# Mutating a nanobody against the immunity protein Imm1

The surface that this nanobody covered on Imm1, an immunity protein from Pseudomonadota, was a set of beta strands and the loops around them. Aromatic and aliphatic side chains lay along the strands, with acidic and polar groups among and beside them. All structures here were computed, and every verdict on binding is a prediction from a modelled interface, not a measurement.

The target sequence, possibly a single domain of the protein: MPHVIQMTLDDRLLDISAPGPWARALDLMQSTSRFELWVSVPDGPSMCMLRNGESAWLMYLREPGDSGFRSVGDTHRPGVEVFTLGNGQVDEYPRAWCIDLAQCLQALVDFRDRNGARPESITWCES

The starting nanobody: DVQLVESGGGLVQPGGSLRLSCAASESISSMFFIAWYRQGPGEQRELVAVINIFGYTKYADSVKGRFTISRDNAKNMVYLLMSNLRPEDTAVYYCNRQFFGPWGQGTQVTVSS

This is the structural model for those sequences.
């Protein structure tokens, strides 16, 4: 049986159980400039999107506790971007990990549509 | 920055029990995963138990049935209840949110025969 996929934006559980609520969840994600977003299959894969303005990157876990995979962007970009996590914690991550928001959107759609499979449209590096 | 501070370790005989505590300096309600890890002498740090924001848990095979992870978002606490302890459980135990933030100092658990 397919697992129920769950989505949180910071500490807010979003309804993605039907096409209408799903579209609204994606609209909220696109209109929110700063967040820590998770999509997850219970006891299975999960994916995190960190966003700060136009900068975003993805992390994919095959299961709870996995060492995971991170997105690969333009590997020639130097420096770091600052991200604020859902609890207010401020972390820095390489600009080279950051990818387009359109890629992040497609990855979220693919993750949901393929029951948590790692999105193939993203270049990944094992963490 | 958020700090996760471990406590509750100690010296215990085989078969004994301990409850480890992980106190957060800020809210844990948005921490999607929180996990306990351990590192024995000369070993790499390894996952012991993980709990997600919805309460789903996963355990290393070596501790299944003996250890229980729980979280109390209202108190900003995460716990590891350890039962039927064995000498091989001797390690420094750490709590951490996966992939984010630094490691704390940990809390030593010693199970001596």
């Amino acid at each position: 049986m397919p697992h129920v996929i769950q989505m949180t934006l910071d500490d807010r559980l979003l309804d993605i159980s039907a096409p209408g609520p799903w579209a609204r969840a994606l609209d909220l994600m696109q209109s929110t400039s700063r967040f820590e977003l998770w999509v997850s299959v219970p006891d299975g894969p999960s994916m995190c999107m960190l966003r700060n303005g136009e900068s975003a990157w993805l992390m994919y876990l095959r299961e709870p506790g996995d060492s995971g995979f991170r997105s690969v962007g333009d590997t020639h970009r130097p420096g770091v971007e600052v991200f604020t996590l859902g609890n207010g914690q401020v972390d820095e991550y390489p600009r080279a990990w950051c990818i387009d928001l359109a890629q992040c959107l497609q990855a979220l759609v693919d993750f949901r549509d393929r029951n948590g499979a790692r999105p193939e449209s993203i270049t990944w590096c094992e963490s | 920055d958020v700090q996760l501070v471990e406590s509750g370790g100690g010296l215990v005989q085989p078969g004994g029990s301990l409850r480890l505590s992980c106190a957060a300096s800020e809210s844990i309600s948005s921490m999607f995963f929180i996990a306990w890890y351990r590192q024995g002498p000369g070993e790499q740090r390894e996952l012991v138990a993980v709990i997600n924001i919805f309460g789903y848990t996963k355990y290393a095979d070596s501790v299944k049935g003996r250890f229980t992870i729980s979280r109390d978002n209202a108190k900003n606490m995460v716990y590891l209840l350890m039962s039927n302890l064995r000498p091989e459980d001797t390690a420094v135990y750490y709590c951490n949110r996966q992939f984010f933030g630094p490691w704390g100092q940990g809390t030593q658990v010693t199970v001596s025969s």

Residues are numbered sequentially along each chain, not by an antibody scheme. In the starting model, the binder's CDR1 met target D11, G86 and N87 through S30, and target W38 through F32 and F33. CDR2 reached target Q6, T8 and L13 through F54, and paired K58 with target E63. In CDR3, R97 formed a salt bridge with target E36, while F99 and F100 lay against the hydrophobic patch around target M59.

At each step, a script mutated the best design so far, called the template, and the variant was compared with it.

1. Changing S to R at position 30 in CDR1, together with V to M at position 50 in CDR2, gave a far poorer predicted binder. In the template, S30 had touched target D11 and G86 and hydrogen-bonded to the backbone of target N87, while V50 had rested on target P64. The variant could not be placed on the target reliably, so there were no new contacts to read. Both replacements were longer and may have crowded the interface, but their effects could not be separated. The starting design remained the template.

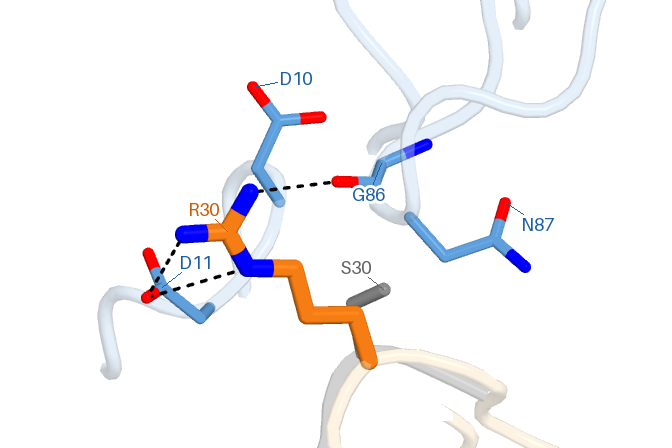
S to R at binder position 30 near target D10, D11, G86 and N87, with the old side chain gray, the new one orange and target residues blue, as in the other close-ups. Throughout, dashed lines are the polar contacts of just the one model drawn; the text goes by what most predictions agree on, which may be fewer bonds.

2. With S to Y at position 29 in CDR1, the prediction was about level. The serine had only grazed target D11, and the tyrosine found no lasting partner. Elsewhere, binder F54 lost touch with target T8, and binder R97 lost a hydrogen bond to target Q89. The larger ring brought no evident benefit in this model, and the mutation was not kept.

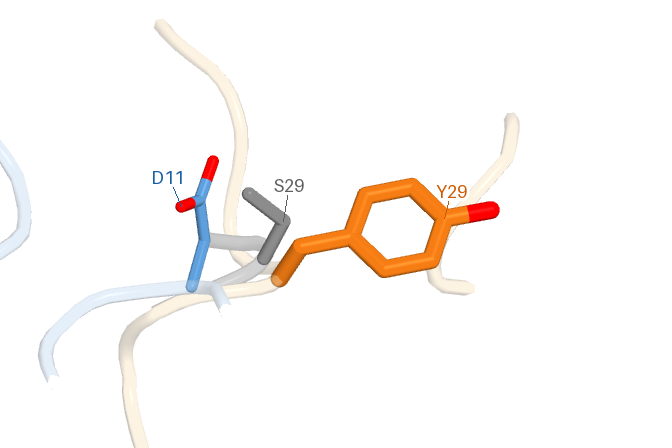
S to Y at binder position 29, shown with target D11.

3. Replacing Y with F at position 56 in CDR2 left predicted binding essentially unchanged. Either ring lay against target P42. Aromatic faces sit well against proline, and this result suggested that the tyrosine's hydroxyl added little. The template kept Y56.

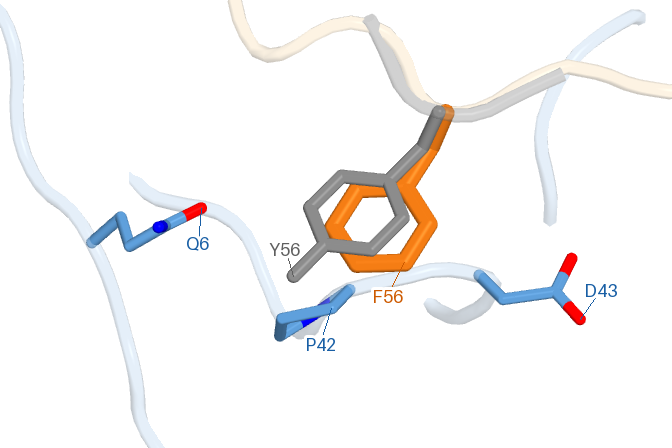
Y to F at binder position 56, with target Q6, P42 and D43.

4. The mutation N to D at position 52 in CDR2 came out ahead in the prediction. Neither residue held a consistent contact with the target, so the contacts did not explain the gain. Aspartate has nearly the shape of asparagine but carries a negative charge, and an effect on the binder's own loop was one possibility. The variant with D52 became the template.

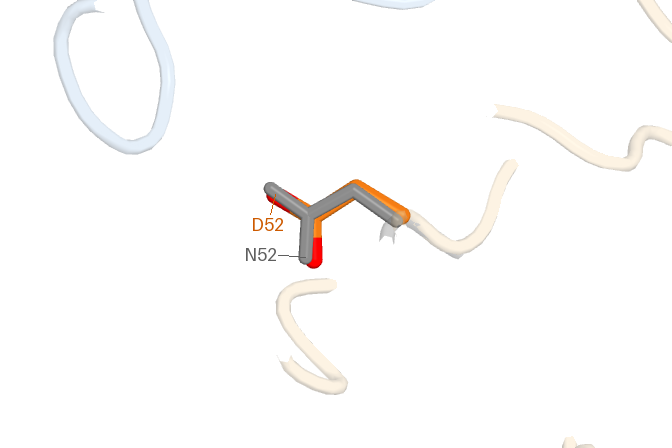
N to D at binder position 52, with no target residue near enough to be drawn.

5. Combining F to V at position 32 in CDR1 with G to A at position 101 in CDR3 put the variant far behind in the prediction. F32 had spanned target W38 and S40, whereas the shorter valine reached only W38. G101 had brushed target Q89 and D91, and the alanine kept neither contact. Binder R97 also lost its hydrogen bonds to target N87 and Q89, and binder F54 left target T8. The cause could have been the missing ring, the loss of glycine's backbone freedom, or both. Neither mutation was retained.

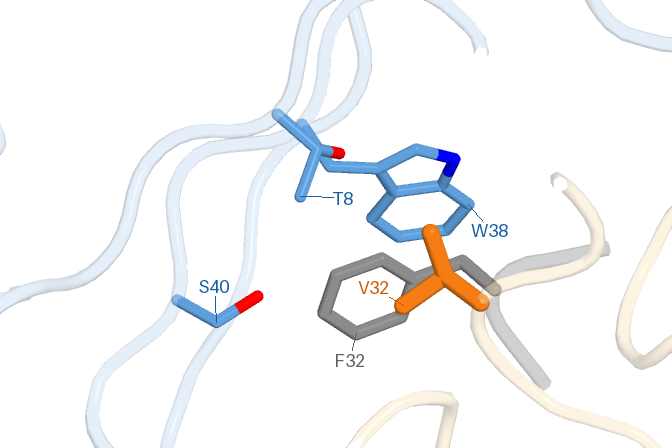
F to V at binder position 32, with target T8, W38 and S40.

6. Exchanging M for F at position 31 in CDR1 produced a better predicted binder. The methionine had hardly reached target N87, but the phenylalanine settled against it, and binder R97 gained a contact with target L85. A rigid ring may have covered this loop better than a flexible chain did. The gain came despite losses between binder F33 and target S46, binder R97 and target Q89, and binder Q98 and the backbone of target G65. F31 joined D52 in the template.

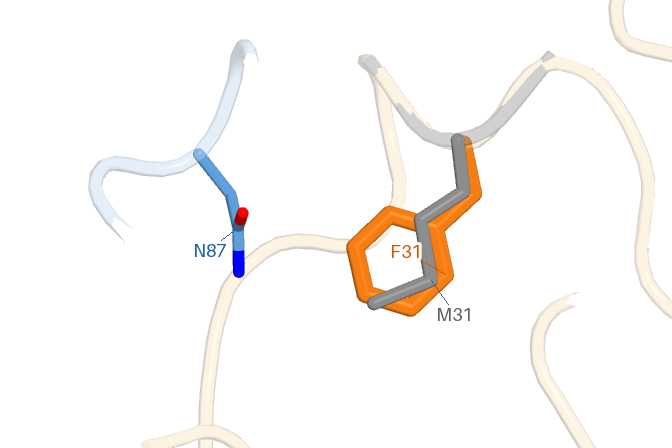
M to F at binder position 31, beside target N87.

7. A variant carrying S to Y at position 30 in CDR1 and Y to R at position 56 in CDR2 came out behind in the prediction. Y30 spread over target D10, D11, G86 and N87 but lacked the serine's hydrogen bond to the N87 backbone. R56 stayed against target P42 and added a hydrogen bond to target Q6, and binder Q98 gained bonds to the backbone of target G65 and D66. However, binder S29 lost a hydrogen bond to target D11, and binder K58 lost a salt bridge with target D43. The new contacts apparently did not repay the old ones, though neither mutation could be blamed alone. The template stood.

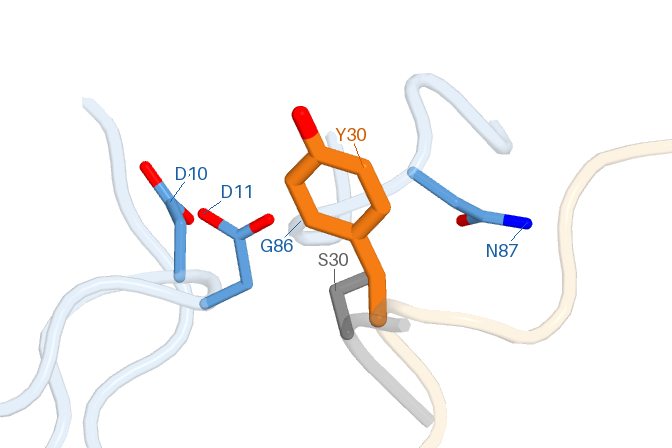
S to Y at binder position 30, among target D10, D11, G86 and N87.

8. Mutating R to H at position 97 in CDR3 made a much poorer predicted binder. The arginine had formed a salt bridge with target E36, lain against target L85 and hydrogen-bonded to target N87. The histidine merely skimmed target Q89, and the links from binder S29 to target D11 and from binder K58 to target D43 also disappeared. Histidine is shorter and mostly uncharged at neutral pH, so it probably lacked both the reach and the charge to pair with E36. R97 stayed.

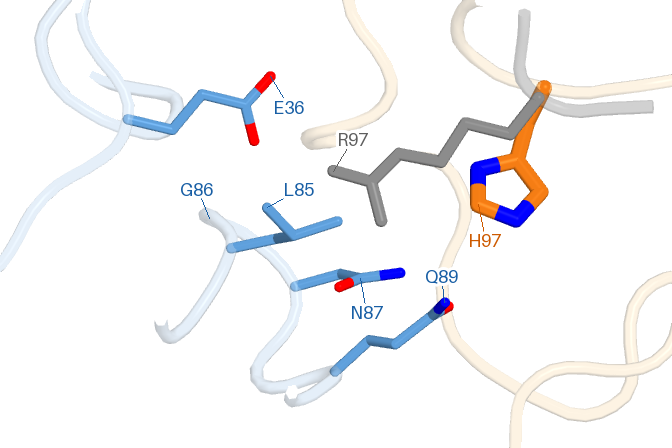
R to H at binder position 97, with target E36, L85, G86, N87 and Q89.

9. Two mutations in CDR3, G to L at position 101 and P to L at position 102, left the variant behind in the prediction. The backbone of G101 had hydrogen-bonded to target Q89, with P102 just within reach of the same residue. L101 made only a glancing contact with target Y93, and L102 made no stable one, although binder Q98 gained bonds to the backbone of target G65 and D66. Glycine and proline both have unusual backbone preferences, so replacing them may have reshaped the end of the loop. The pair was discarded.

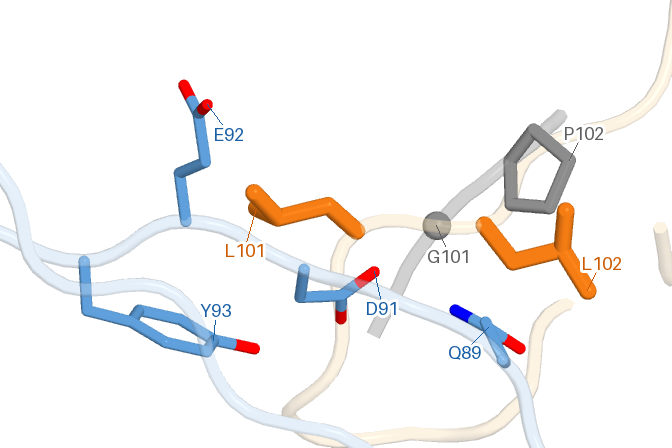
G to L at binder position 101 and P to L at position 102, with target Q89, D91, E92 and Y93.

10. Shortening I to V at position 53 in CDR2 made no clear difference to the prediction. Neither side chain touched the target consistently in these models. Both are hydrophobic and beta-branched, which may explain why the exchange was tolerated. I53 remained in the template.

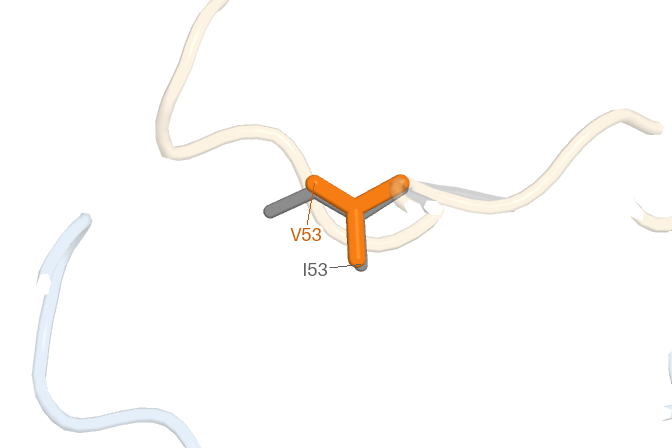
I to V at binder position 53, with no target residue close enough to appear.

11. On its own, S to R at position 30 in CDR1 fell far behind in the prediction. The arginine touched target D11, G86 and N87, formed a salt bridge with D11 and hydrogen-bonded to the G86 backbone. Binder K58 and Q98 also gained contacts, with target E63 and D66 respectively. Yet the serine's bond to the N87 backbone was gone, as were the hydrogen bond from binder S29 to target D11 and the contact between binder R97 and target L85. A long side chain here seemed to unsettle its neighbours, a cost that even a well-matched charge did not offset. S30 was retained.

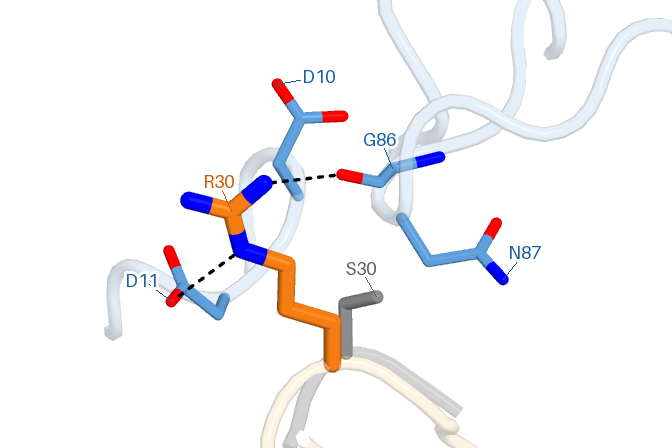
S to R at binder position 30, facing target D10, D11, G86 and N87.

12. Pairing S to D at position 30 in CDR1 with G to S at position 101 in CDR3 yielded a far poorer predicted binder. D30 preserved the hydrogen bond to the backbone of target N87 but placed a negative charge against target D11. S101 lost the glycine's backbone bond to target Q89. Binder R97 gained a bond to that glutamine and binder F100 reached target C48, but binder S29 and Y56 parted from target D11 and P42 respectively. Binder D1 also came close to the like charge of target D91. Repulsion and an altered CDR3 backbone were both plausible causes, and the template was unchanged.

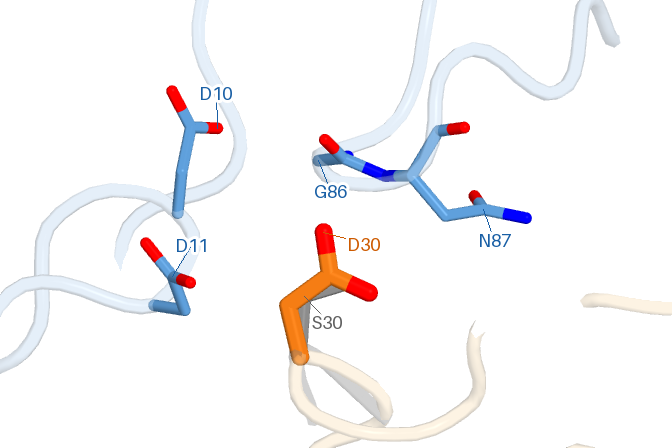
S to D at binder position 30, with target D10, D11, G86 and N87.

13. Changing F to D at position 99 and F to L at position 100, both in CDR3, sent the variant far behind in the prediction. F99 had covered target M59, L61 and S67, and F100 had nestled against target L50, L85 and Y93. No dependable binding arrangement emerged for the variant. Burying a carboxylate on a largely hydrophobic patch is costly, and leucine fills less space than phenylalanine, so either mutation could have contributed. Both were rejected.

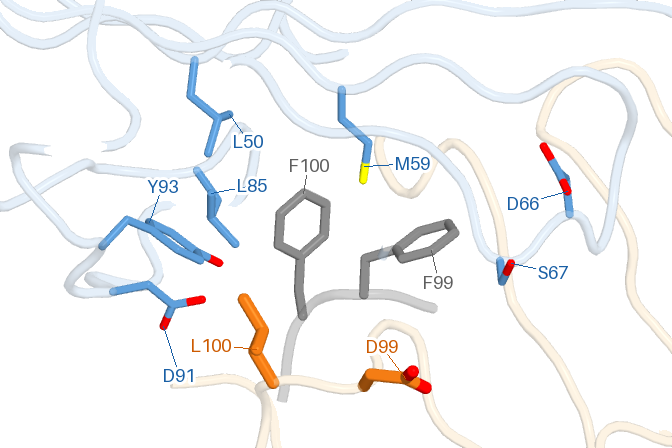
F to D at binder position 99 and F to L at position 100, overlaid on the template's pose, with target L50, M59, D66, S67, L85, D91 and Y93.

14. With R to L at position 97 in CDR3, predicted binding was much poorer. The leucine kept none of the arginine's contacts with target E36, L85 and N87, not even the one with the hydrophobic L85. In CDR1, binder S29 lost its bond to target D11 and binder S30 left target G86. Together with step 8, this suggested that the site called for a long, positively charged hydrogen-bond donor. The template kept its arginine.

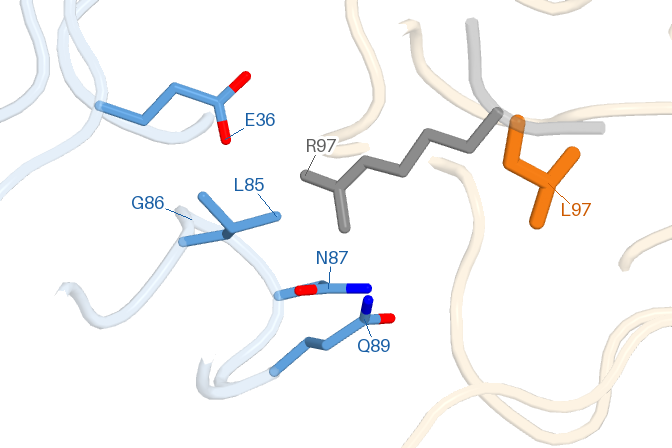
R to L at binder position 97, with target E36, L85, G86, N87 and Q89.

15. Introducing F to Y at position 54 in CDR2 and F to H at position 99 in CDR3 gave a better predicted binder. Y54 maintained the old ring's contacts with target Q6, T8 and L13 and added a hydrogen bond to the backbone of target M7. H99 likewise stayed against target M59, L61 and S67 and added a bond to the backbone of target D66. Next to it, binder Q98 gained contact with target G65 and bonded to its backbone. Each mutation kept a flat ring while adding a polar group, a likely basis for the gain, although their shares were unknown. Both entered the template.

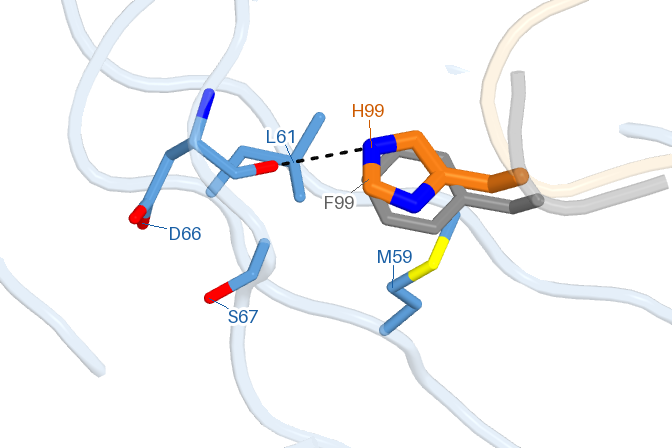
F to H at binder position 99, with target M59, L61, D66 and S67.

16. Two CDR1 mutations, S to Y at position 29 and I to V at position 34, came out ahead in the prediction. Where the serine had been at the fringe of target D11, the tyrosine lay against both D11 and L13. Position 34 had no persistent target contact before or after. Binder S30 withdrew from target D10, D11 and G86, while at the binder's N-terminus D1 met target G88 and V2 formed backbone hydrogen bonds with target N87. Y29 had been neutral in step 2, so the gain may have depended on V34 or on the mutations adopted in between. Y29 and V34 were carried forward together.

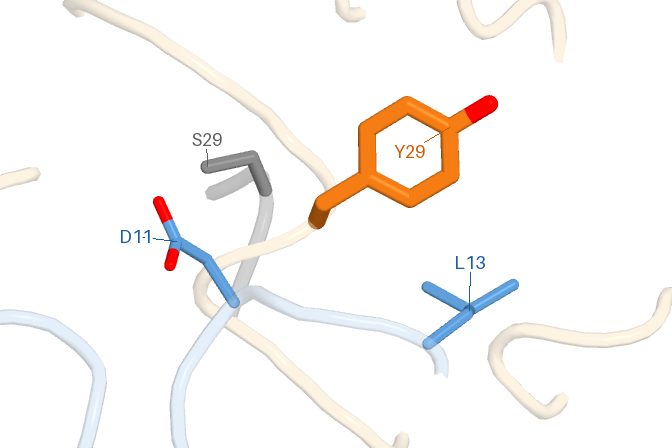
S to Y at binder position 29, with target D11 and L13.

17. Substituting Q with E at position 98 in CDR3 left the variant roughly even in the prediction. Both residues made only marginal contact with target G65. Binder L47 lost its contact with that glycine and binder H99 lost its bond to the backbone of target D66, without a clear penalty. The position appeared peripheral enough to tolerate a charge, and Q98 stayed.

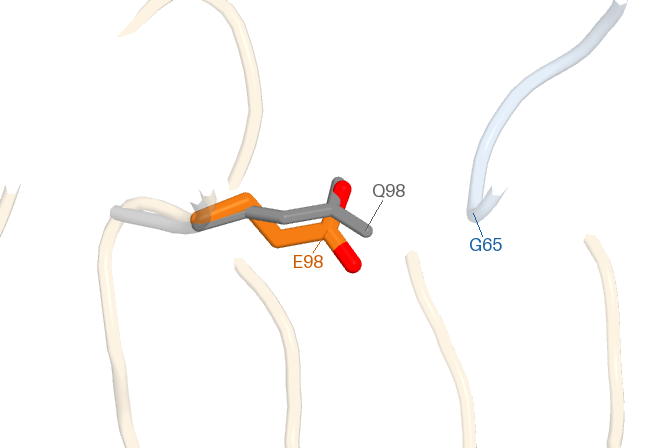
Q to E at binder position 98, near target G65.

18. The combination of Y to L at position 54 in CDR2 and R to F at position 97 in CDR3 was a far poorer predicted binder. Y54 had covered target Q6, T8 and L13 and bonded to the M7 backbone, while R97 had engaged target E36, L85 and N87. The variant's position on the target was too uncertain to interpret. Neither new side chain could supply the former polar bonds. Losing the arginine might have been enough, given steps 8 and 14, but the effect of L54 was not isolated. The template was retained.

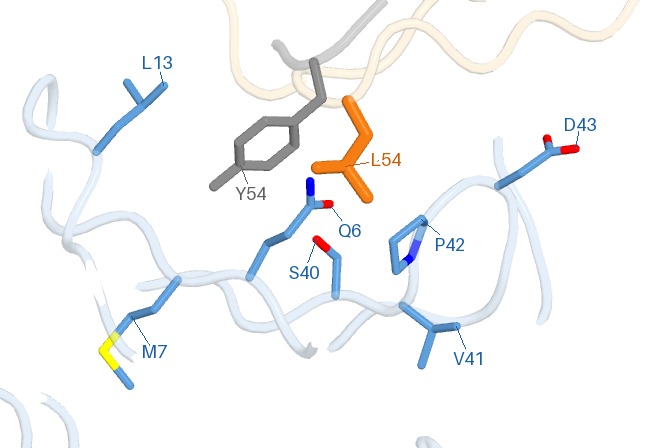
Y to L at binder position 54, overlaid on the template's pose, with target Q6, M7, L13, S40, V41, P42 and D43.

The best design overall was the template from step 16, which carried Y29, F31, V34, D52, Y54 and H99. It was a far better predicted binder than the starting nanobody, and its interface was modelled with confidence.

The final sequence: DVQLVESGGGLVQPGGSLRLSCAASESIYSFFFVAWYRQGPGEQRELVAVIDIYGYTKYADSVKGRFTISRDNAKNMVYLLMSNLRPEDTAVYYCNRQHFGPWGQGTQVTVSS

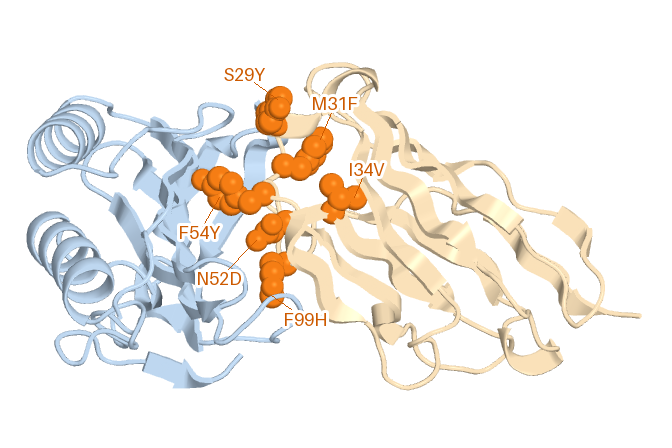
The whole final complex, with the target pale blue, the binder pale orange and the side chains that differ from the start as orange spheres.

Against this target, the predictions favored a long cationic side chain surrounded by rings. Binder R97 paired with target E36 and reached target L85 and N87, and every variant without it fell far behind. Binder F100 occupied the hydrophobic patch of target C48, L50, W57, M59, L85 and Y93, while binder F32 and F33 lay against target W38, although none of these rings was tested alone. Rings with a polar group, Y54 and H99, were favored as a pair and reached the backbone of target M7 and D66. A ring also suited binder position 31, against target N87, and either F or Y served at position 56, against target P42. Y29 helped only in combination, and the benefit of D52 remained unexplained.

The predictions also favored keeping a small serine at binder position 30, beside target N87, and a glycine at position 101, though the glycine was only ever changed alongside another residue. The changes to avoid were removing the charge at position 97, placing a bulky or charged side chain at position 30 and, on the evidence of paired mutations, giving up the rings at positions 32, 54, 99 and 100.